User: How can a small protein grip a helical surface where nonpolar patches lie among charged side chains? The target is chorismate mutase from Actinomycetes, and the binder is a 63-residue minibinder.

Target sequence: MHGRLSSLLLAAGASVALVCAPQPASAQPSQPLLPLTDLAAERALIANAVAAAKWGTGGPIEDPARERRILATVAERAADIGIDPATATRIFRDQLTAGKLVQRALHAYWTAHPERQPTAWPDLATEVRPALDRITGELLAQLEATGTARADRTCPHHLFRAVRTVGEARSLDPLHRTALERAVRSVCHPDDT

Starting binder: MDGLSPEDRKVVREWFEQNLGDPPDDEDNPWSIAFIRRILKESAEKQAKSEDSDGRFSFFDQD

Modelled complex:
């Protein structure tokens, strides 16, 4: 006789119509190799300043003792942050090779056209080398952050896209575009031995 | 030029052809001092932000 009716439960069903907005699985994947590739391009551009400094002092482009020290430090730092040192040194050897490609091209150009040789450039020790040190540290951080992407079978597609995107964004000339491609050639490391 | 692919040698030749008429101080030219100084300034700004946020950096290219 004294029952309260609970006919207020009707509104509970209205929320079902808003369930499960389609998951954005069709959203374009990010470019996971873009920051790594941009750092390599920046390094290739800075090689112009290195070339000018060596041209003015008569110093050789090939400096095996310095290169060994750089690679040894890269290997040590890679181990400290949990990256395979062999992987890091392989990739950084490509960075050194790309930089030397730019330097050799510039020295050949200035040899052929002495009127175009540099007359003033940024200071190597206080302006150029600190930039190279920053890029080295950030490249190592990117190797750590991109381990999954670099091992994935889609890595070559992502790398190709990143190289094209960076080349366009920085308006890279053919020399620096070739240097960039050389600099990142070992970035993809598929598990399929 | 040992170790350079035929593709790399072609790139060097094309670069020479493209740059023979270019003035060295063109700000749009990556070889100009103004362009290089801008790139180095941007690098220094990134370094300052990184040091401010976590203070980590590697310094092993001395010498």
């Amino acid at each position: 006789m004294h029952g309260r009716l609970s006919s207020l439960l009707l509104a509970a069903g209205a929320s079902v119509a808003l369930v499960c907005a389609p998951q954005p699985a069709s959203a374009q994947p990010s470019q996971p190799l873009l920051p790594l590739t941009d750092l390599a391009a920046e390094r290739a551009l800075i090689a112009n300043a290195v070339a000018a400094a060596k041209w003015g002092t008569g110093g050789p482009i090939e400096d095996p003792a310095r290169e060994r020290r750089i690679l040894a430090t890269v290997a040590e730092r890679a181990a400290d942050i949990g990256i395979d040192p062999a992987t890091a040194t392989r990739i950084f050897r490509d960075q050194l090779t790309a930089g030397k490609l730019v330097q050799r091209a510039l020295h050949a150009y200035w040899t052929a056209h002495p009127e175009r040789q540099p007359t003033a450039w940024p200071d190597l020790a206080t302006e150029v080398r600190p930039a190279l040190d920053r890029i080295t540290g950030e490249l190592l951080a990117q190797l750590e952050a991109t381990g999954t992407a670099r091992a994935d079978r889609t890595c070559p597609h992502h790398l190709f896209r990143a190289v094209r995107t960076v080349g366009e964004a920085r308006s890279l000339d053919p020399l620096h575009r070739t240097a960039l491609e050389r600099a990142v050639r070992s970035v993809c490391h598929p598990d399929d031995t | 030029m040992d170790g350079l692919s035929p593709e790399d040698r072609k790139v060097v030749r094309e670069w020479f052809e493209q740059n023979l008429g270019d003035p060295p101080d063109d700000e749009d030219n990556p070889w100009s001092i103004a362009f290089i100084r801008r790139i180095l300034k941007e690098s220094a700004e990134k370094q300052a932000k990184s040091e401010d946020s976590d203070g980590r950096f590697s310094f092993f290219d001395q010498d």

Advisor: It has to cover the nonpolar patches while leaving nearby charges with partners or access to water. The starting design lays two helices, with their adjoining loops, against the target. All structures and binding outcomes here are computed predictions, not laboratory measurements.

User: What does A44L do in the binder's second helix?

Advisor: It is predicted to be damaging. A44 has no stable contact with the target, and with leucine there the binder cannot be placed reliably. The larger side chain may disturb how the helix sits, though no contact shows this. The starting design remains the running best.

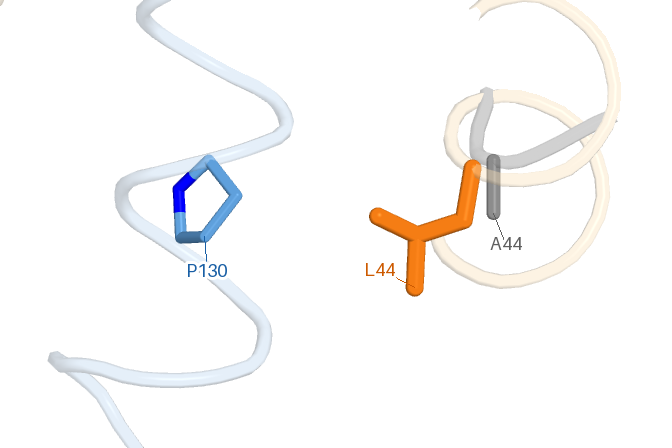
Binder edit A44L near target P130, with the old side chain gray, the new one orange and target residues blue. Here and below, any dashes link polar atoms that lie close in one sampled model; a bond that most other predictions lack is treated as absent in the text.

User: And W15F, in the first helix?

Advisor: This is predicted to be neutral, and it is not kept. W15 rests against target L106, Y109 and L175, while the smaller phenylalanine retains only Y109. Elsewhere, binder D22 trades its backbone hydrogen bond to target R116 for a salt bridge, and binder L40 reaches target E127. These shifts may offset the lost packing.

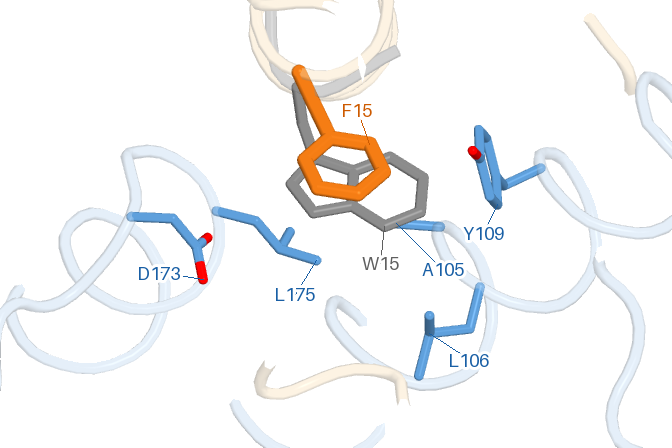
Binder edit W15F with target A105, L106, Y109, D173 and L175.

User: What about S43H together with D61E?

Advisor: The pair is a predicted loss and is dropped. S43, in the second helix, hydrogen-bonds to target R134, while D61 in the tail has no steady partner. The variant has no dependable binding pose. Histidine may be too bulky for the serine's place, but the two edits cannot be judged separately.

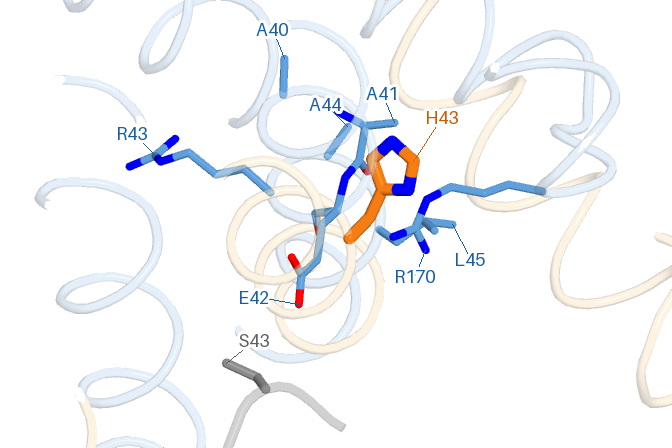
Binder edit S43H, with the variant laid onto the earlier pose, near target E42, R43, L45 and R170.

User: How does W31A fare, in the loop between the helices?

Advisor: It is predicted to be advantageous and becomes the running best. The tryptophan lies against target L106, L175 and H176, whereas alanine touches Y109. Binder W15 gains a hydrogen bond to target D173, N19 a backbone hydrogen bond to target R116, and M1 a contact with target A108, although S43 loses its backbone bond to target R134. Removing one bulky ring plausibly lets the first helix settle better.

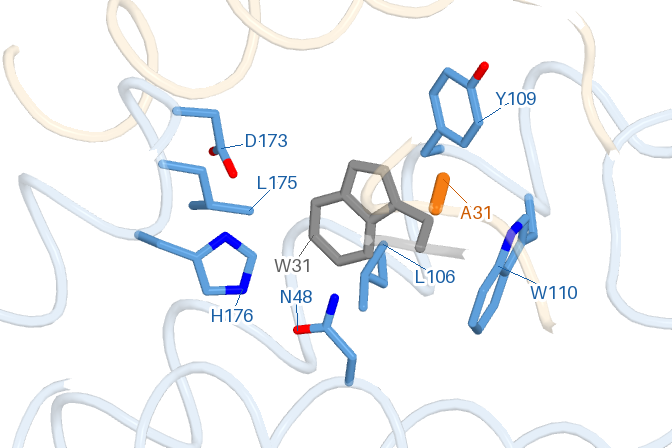
Binder edit W31A with target L106, Y109, W110, D173, L175 and H176.

User: What happens with F16Y and R37E, one in each helix?

Advisor: Together they are predicted to be deleterious, so neither is carried forward. Tyrosine keeps the phenylalanine's packing on target A108 and Y109 and adds hydrogen bonds to their backbone. Glutamate loses the arginine's faint contact with target A120. The new bonds may not repay the cost of taking a hydroxyl out of water, or the charge reversal may be responsible.

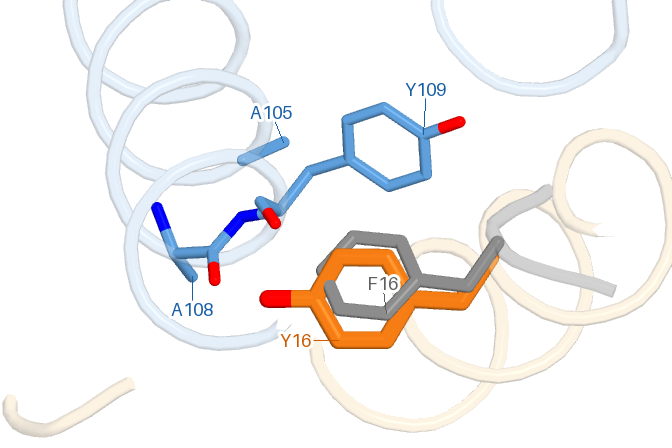
Binder edit F16Y with target A105, A108 and Y109.

User: What if the tail loses a ring through F59G?

Advisor: That is predicted to be tolerated, with no change to the running best. F59 leans on target R77, while glycine only grazes target D133. This ring appears to contribute little.

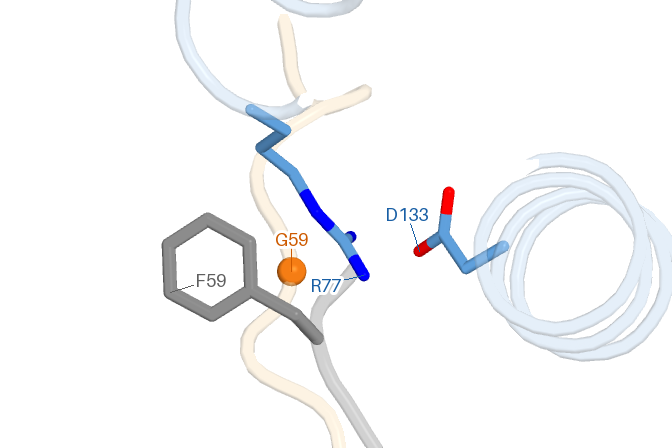
Binder edit F59G with target R77 and D133.

User: And F16Y paired with S43T?

Advisor: The result is a predicted loss, and both are discarded. Y16 keeps target Y109 but loses A108. Threonine preserves the serine's hydrogen bonds to target E42 and R134 and adds packing on I46 and A131. Binder A31 gains a backbone hydrogen bond to target W110, but N19 loses its hold on target Y109 and R116. Tyrosine is common to two losing variants, which casts suspicion on it without isolating it.

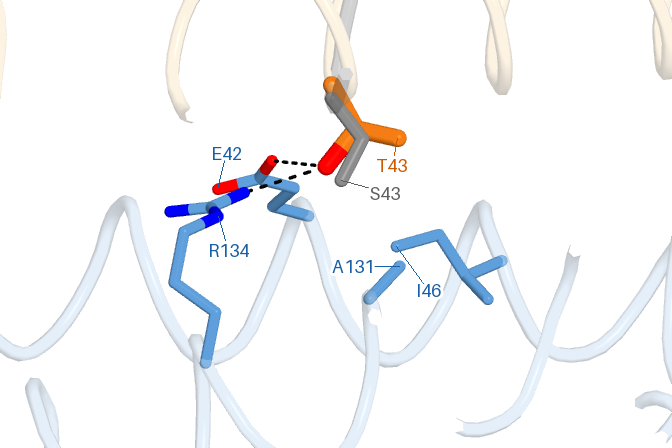
Binder edit S43T with target E42, I46, A131 and R134.

User: What does D22L do, just past the first helix?

Advisor: It brings a large predicted gain and becomes the running best. Both residues make a backbone hydrogen bond to target R116. Binder W15 adds packing on target A105, while N19 loses a backbone bond to target Y109. These small shifts do not explain so large an effect. Removing the charge or altering the loop's preferred shape might contribute.

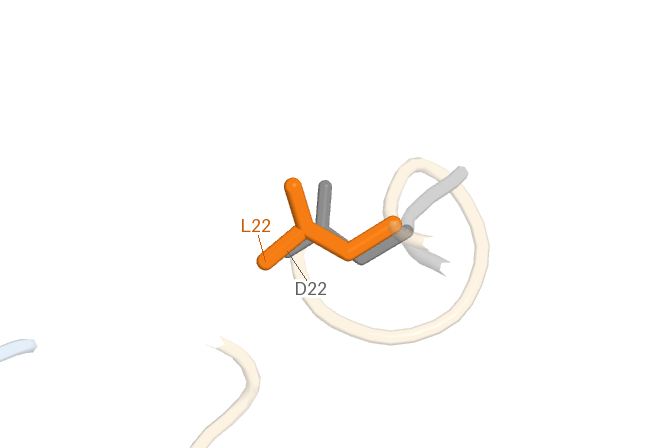
Binder edit D22L, with no target residue close enough to be drawn.

User: And its neighbor, P23A?

Advisor: The edit is predicted to be neutral and is left out. Proline and alanine both just brush target R116, so the loop seems not to need proline's rigidity here.

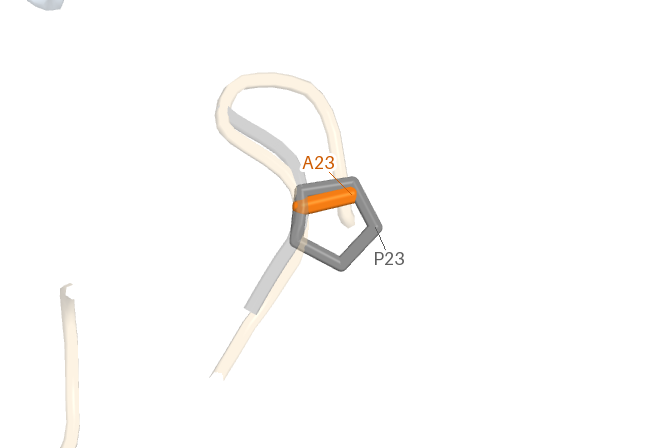
Binder edit P23A, with no target residue near enough to appear.

User: How does W15Y compare with the running best?

Advisor: It is predicted to be strongly deleterious, so tryptophan stays. W15 now packs against target A105, L106, D173 and L175 and hydrogen-bonds to D173. Tyrosine loses that bond and the A105 contact, suggesting that the indole's shape and NH suit this spot. Phenylalanine is tolerated in the starting design, but there W15 has neither interaction to lose.

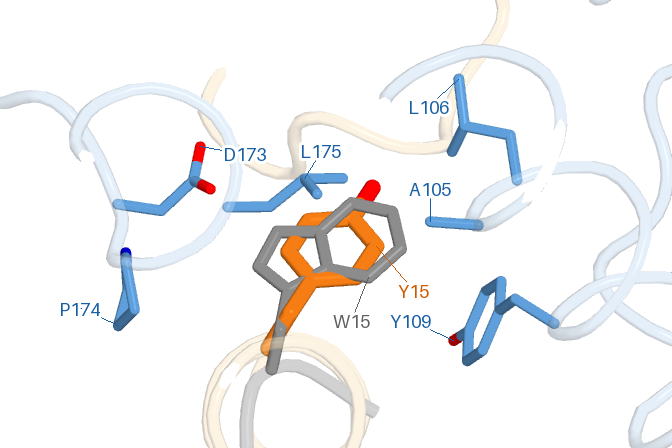
Binder edit W15Y with target A105, L106, Y109, D173, P174 and L175.

User: What about F16I with I33L?

Advisor: This variant is predicted to be beneficial, and both edits enter the running best. I16 covers target A108 and Y109 as phenylalanine does, and L33, in the second helix, keeps the contact with target A120. Binder V11 moves from target P174 to L175, and Q18 also leaves P174. A closer nonpolar fit is plausible, but neither edit can take the credit alone.

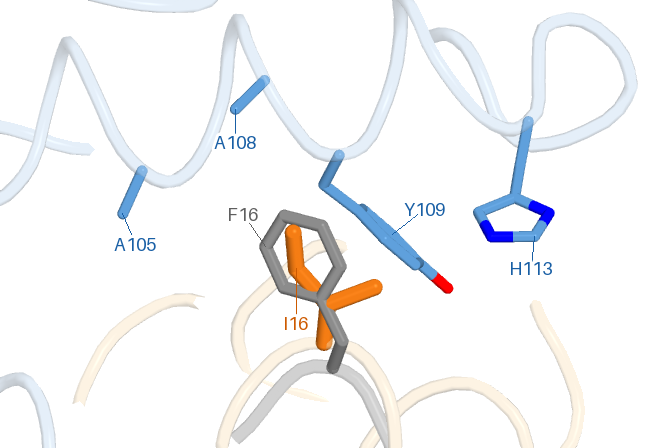
Binder edit F16I with target A105, A108, Y109 and H113.

User: What comes of Q47A and F57H?

Advisor: They are predicted to be tolerated, and the running best stands. In the second helix, alanine packs on target R134 just as glutamine does, so the amide looks dispensable. In the tail, histidine gives up the phenylalanine's contact with target G137. Binder K46 also comes close to the like charge of target R134, with no evident net cost.

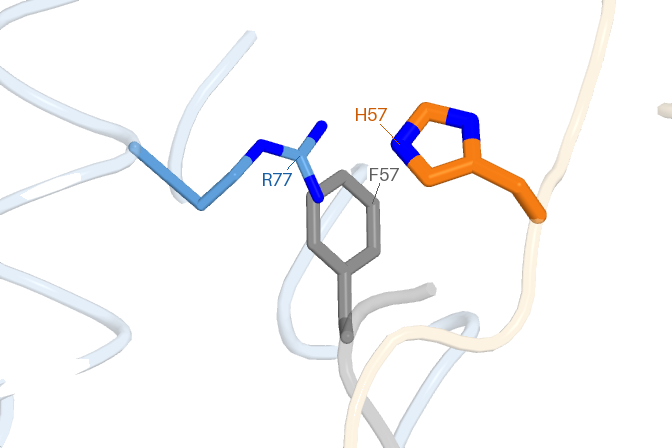
Binder edit F57H, with the old binder laid onto the new pose, near target R77.

User: And D61S, near the end of the tail?

Advisor: No real change is predicted, and aspartate is retained. D61 forms salt bridges with target R66 and R129 in the running best, while serine hardly reaches R129. Salt bridges on a flexible tail may be worth little because water competes for the charges.

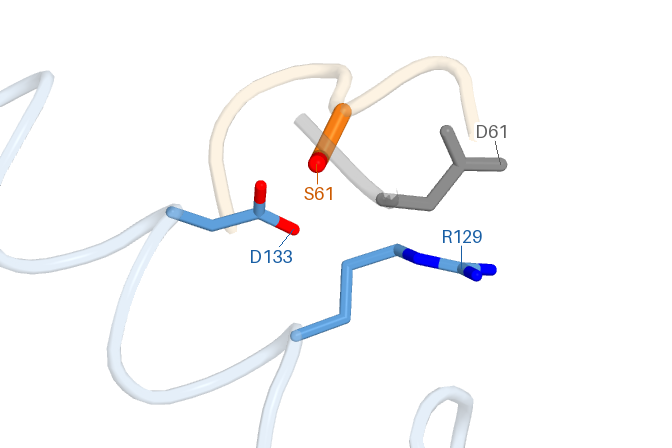
Binder edit D61S, with the old binder laid onto the new pose, near target R129 and D133.

User: How about F60L next door?

Advisor: It is predicted to be neutral and is not adopted. Packing on target I70 gives way to a backbone hydrogen bond with target D133. The tail seems able to swap partners at little cost.

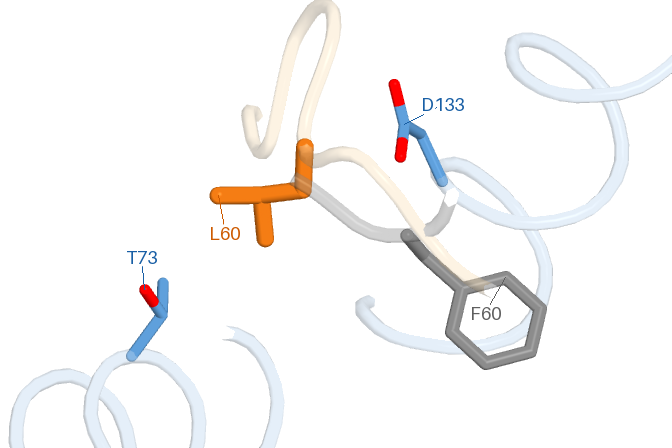
Binder edit F60L, with the old binder laid onto the new pose, near target T73 and D133.

User: What do I16W and F59Q do together?

Advisor: They are predicted to be damaging and are set aside. W16 adds target A112 to A108 and Y109, while position 59 exchanges a glancing contact with target T73 for one with D133. Binder W15, Q18 and A31 gain contacts with target Y109, P174 and W110 respectively, but V11 loses target L175. Since position 59 tolerates glycine in an earlier design, the bulky tryptophan is the likelier cause, though it is not tested alone.

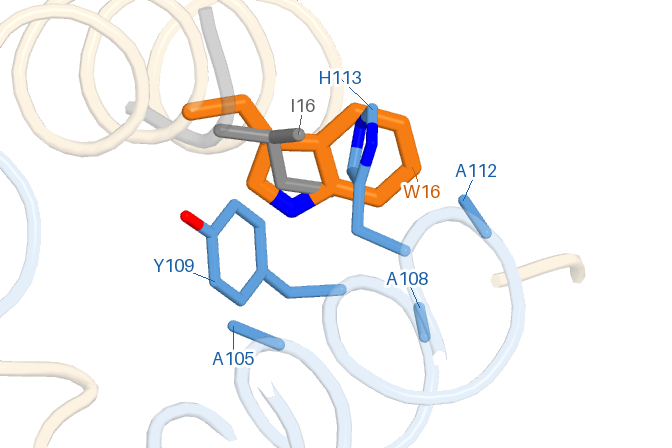
Binder edit I16W with target A105, A108, Y109, A112 and H113.

User: And F57H by itself?

Advisor: It is predicted to be tolerated, leaving the running best as it is. The contact with target G137 again disappears, and binder D2 gains a backbone hydrogen bond to target R104. This agrees with the paired variant: F57 seems to matter little.

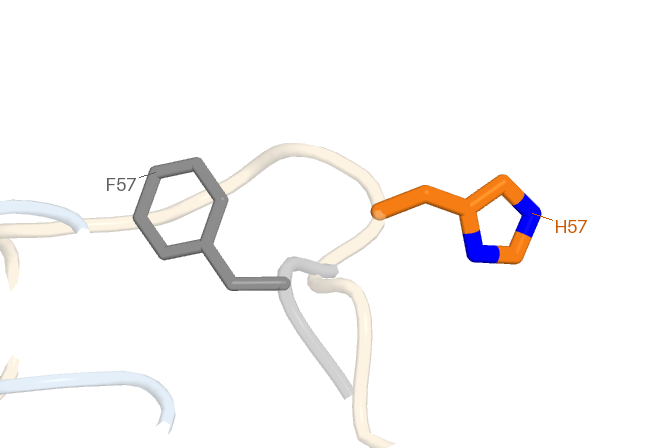
Binder edit F57H, with the old binder laid onto the new pose and no target residue close enough to be drawn.

User: Which design is best overall, and what does this target want?

Advisor: The best carries F16I, D22L, W31A and I33L. It shows a large predicted gain over the start, and its interface is modelled with confidence.

Final binder: MDGLSPEDRKVVREWIEQNLGLPPDDEDNPASLAFIRRILKESAEKQAKSEDSDGRFSFFDQD

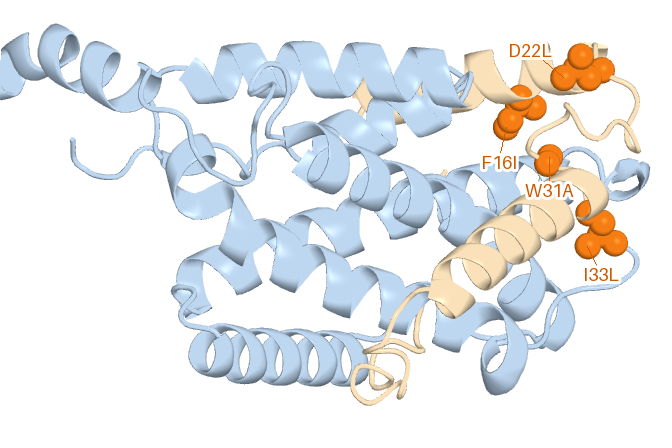
The final complex, with the target pale blue, the binder pale orange and the side chains that differ from the start as orange spheres.

The predictions favor a first helix anchored by tryptophan at binder position 15, packed against target A105, L106 and L175 and hydrogen-bonded to D173. Beside it, they favor a compact nonpolar residue at 16 over target A108 and Y109, although that evidence comes from paired edits. In the loop they prefer alanine to tryptophan at 31 and leucine to aspartate at 22, with binder N19, L20 and L22 holding target R116 through backbone hydrogen bonds.

Along the second helix, the modelled interface uses nonpolar L33, I36, I39 and L40 against target L45, I46, A49, A120 and P122, while small, polar S43 bonds to target E42 and R134. The tail appears forgiving at positions 57, 59, 60 and 61.

The predictions argue against tyrosine at 15 and leucine at 44 and, less certainly, against tyrosine or tryptophan at 16 and larger residues at 43. They favor side chains that fit together, since added contacts alone do not ensure a predicted gain.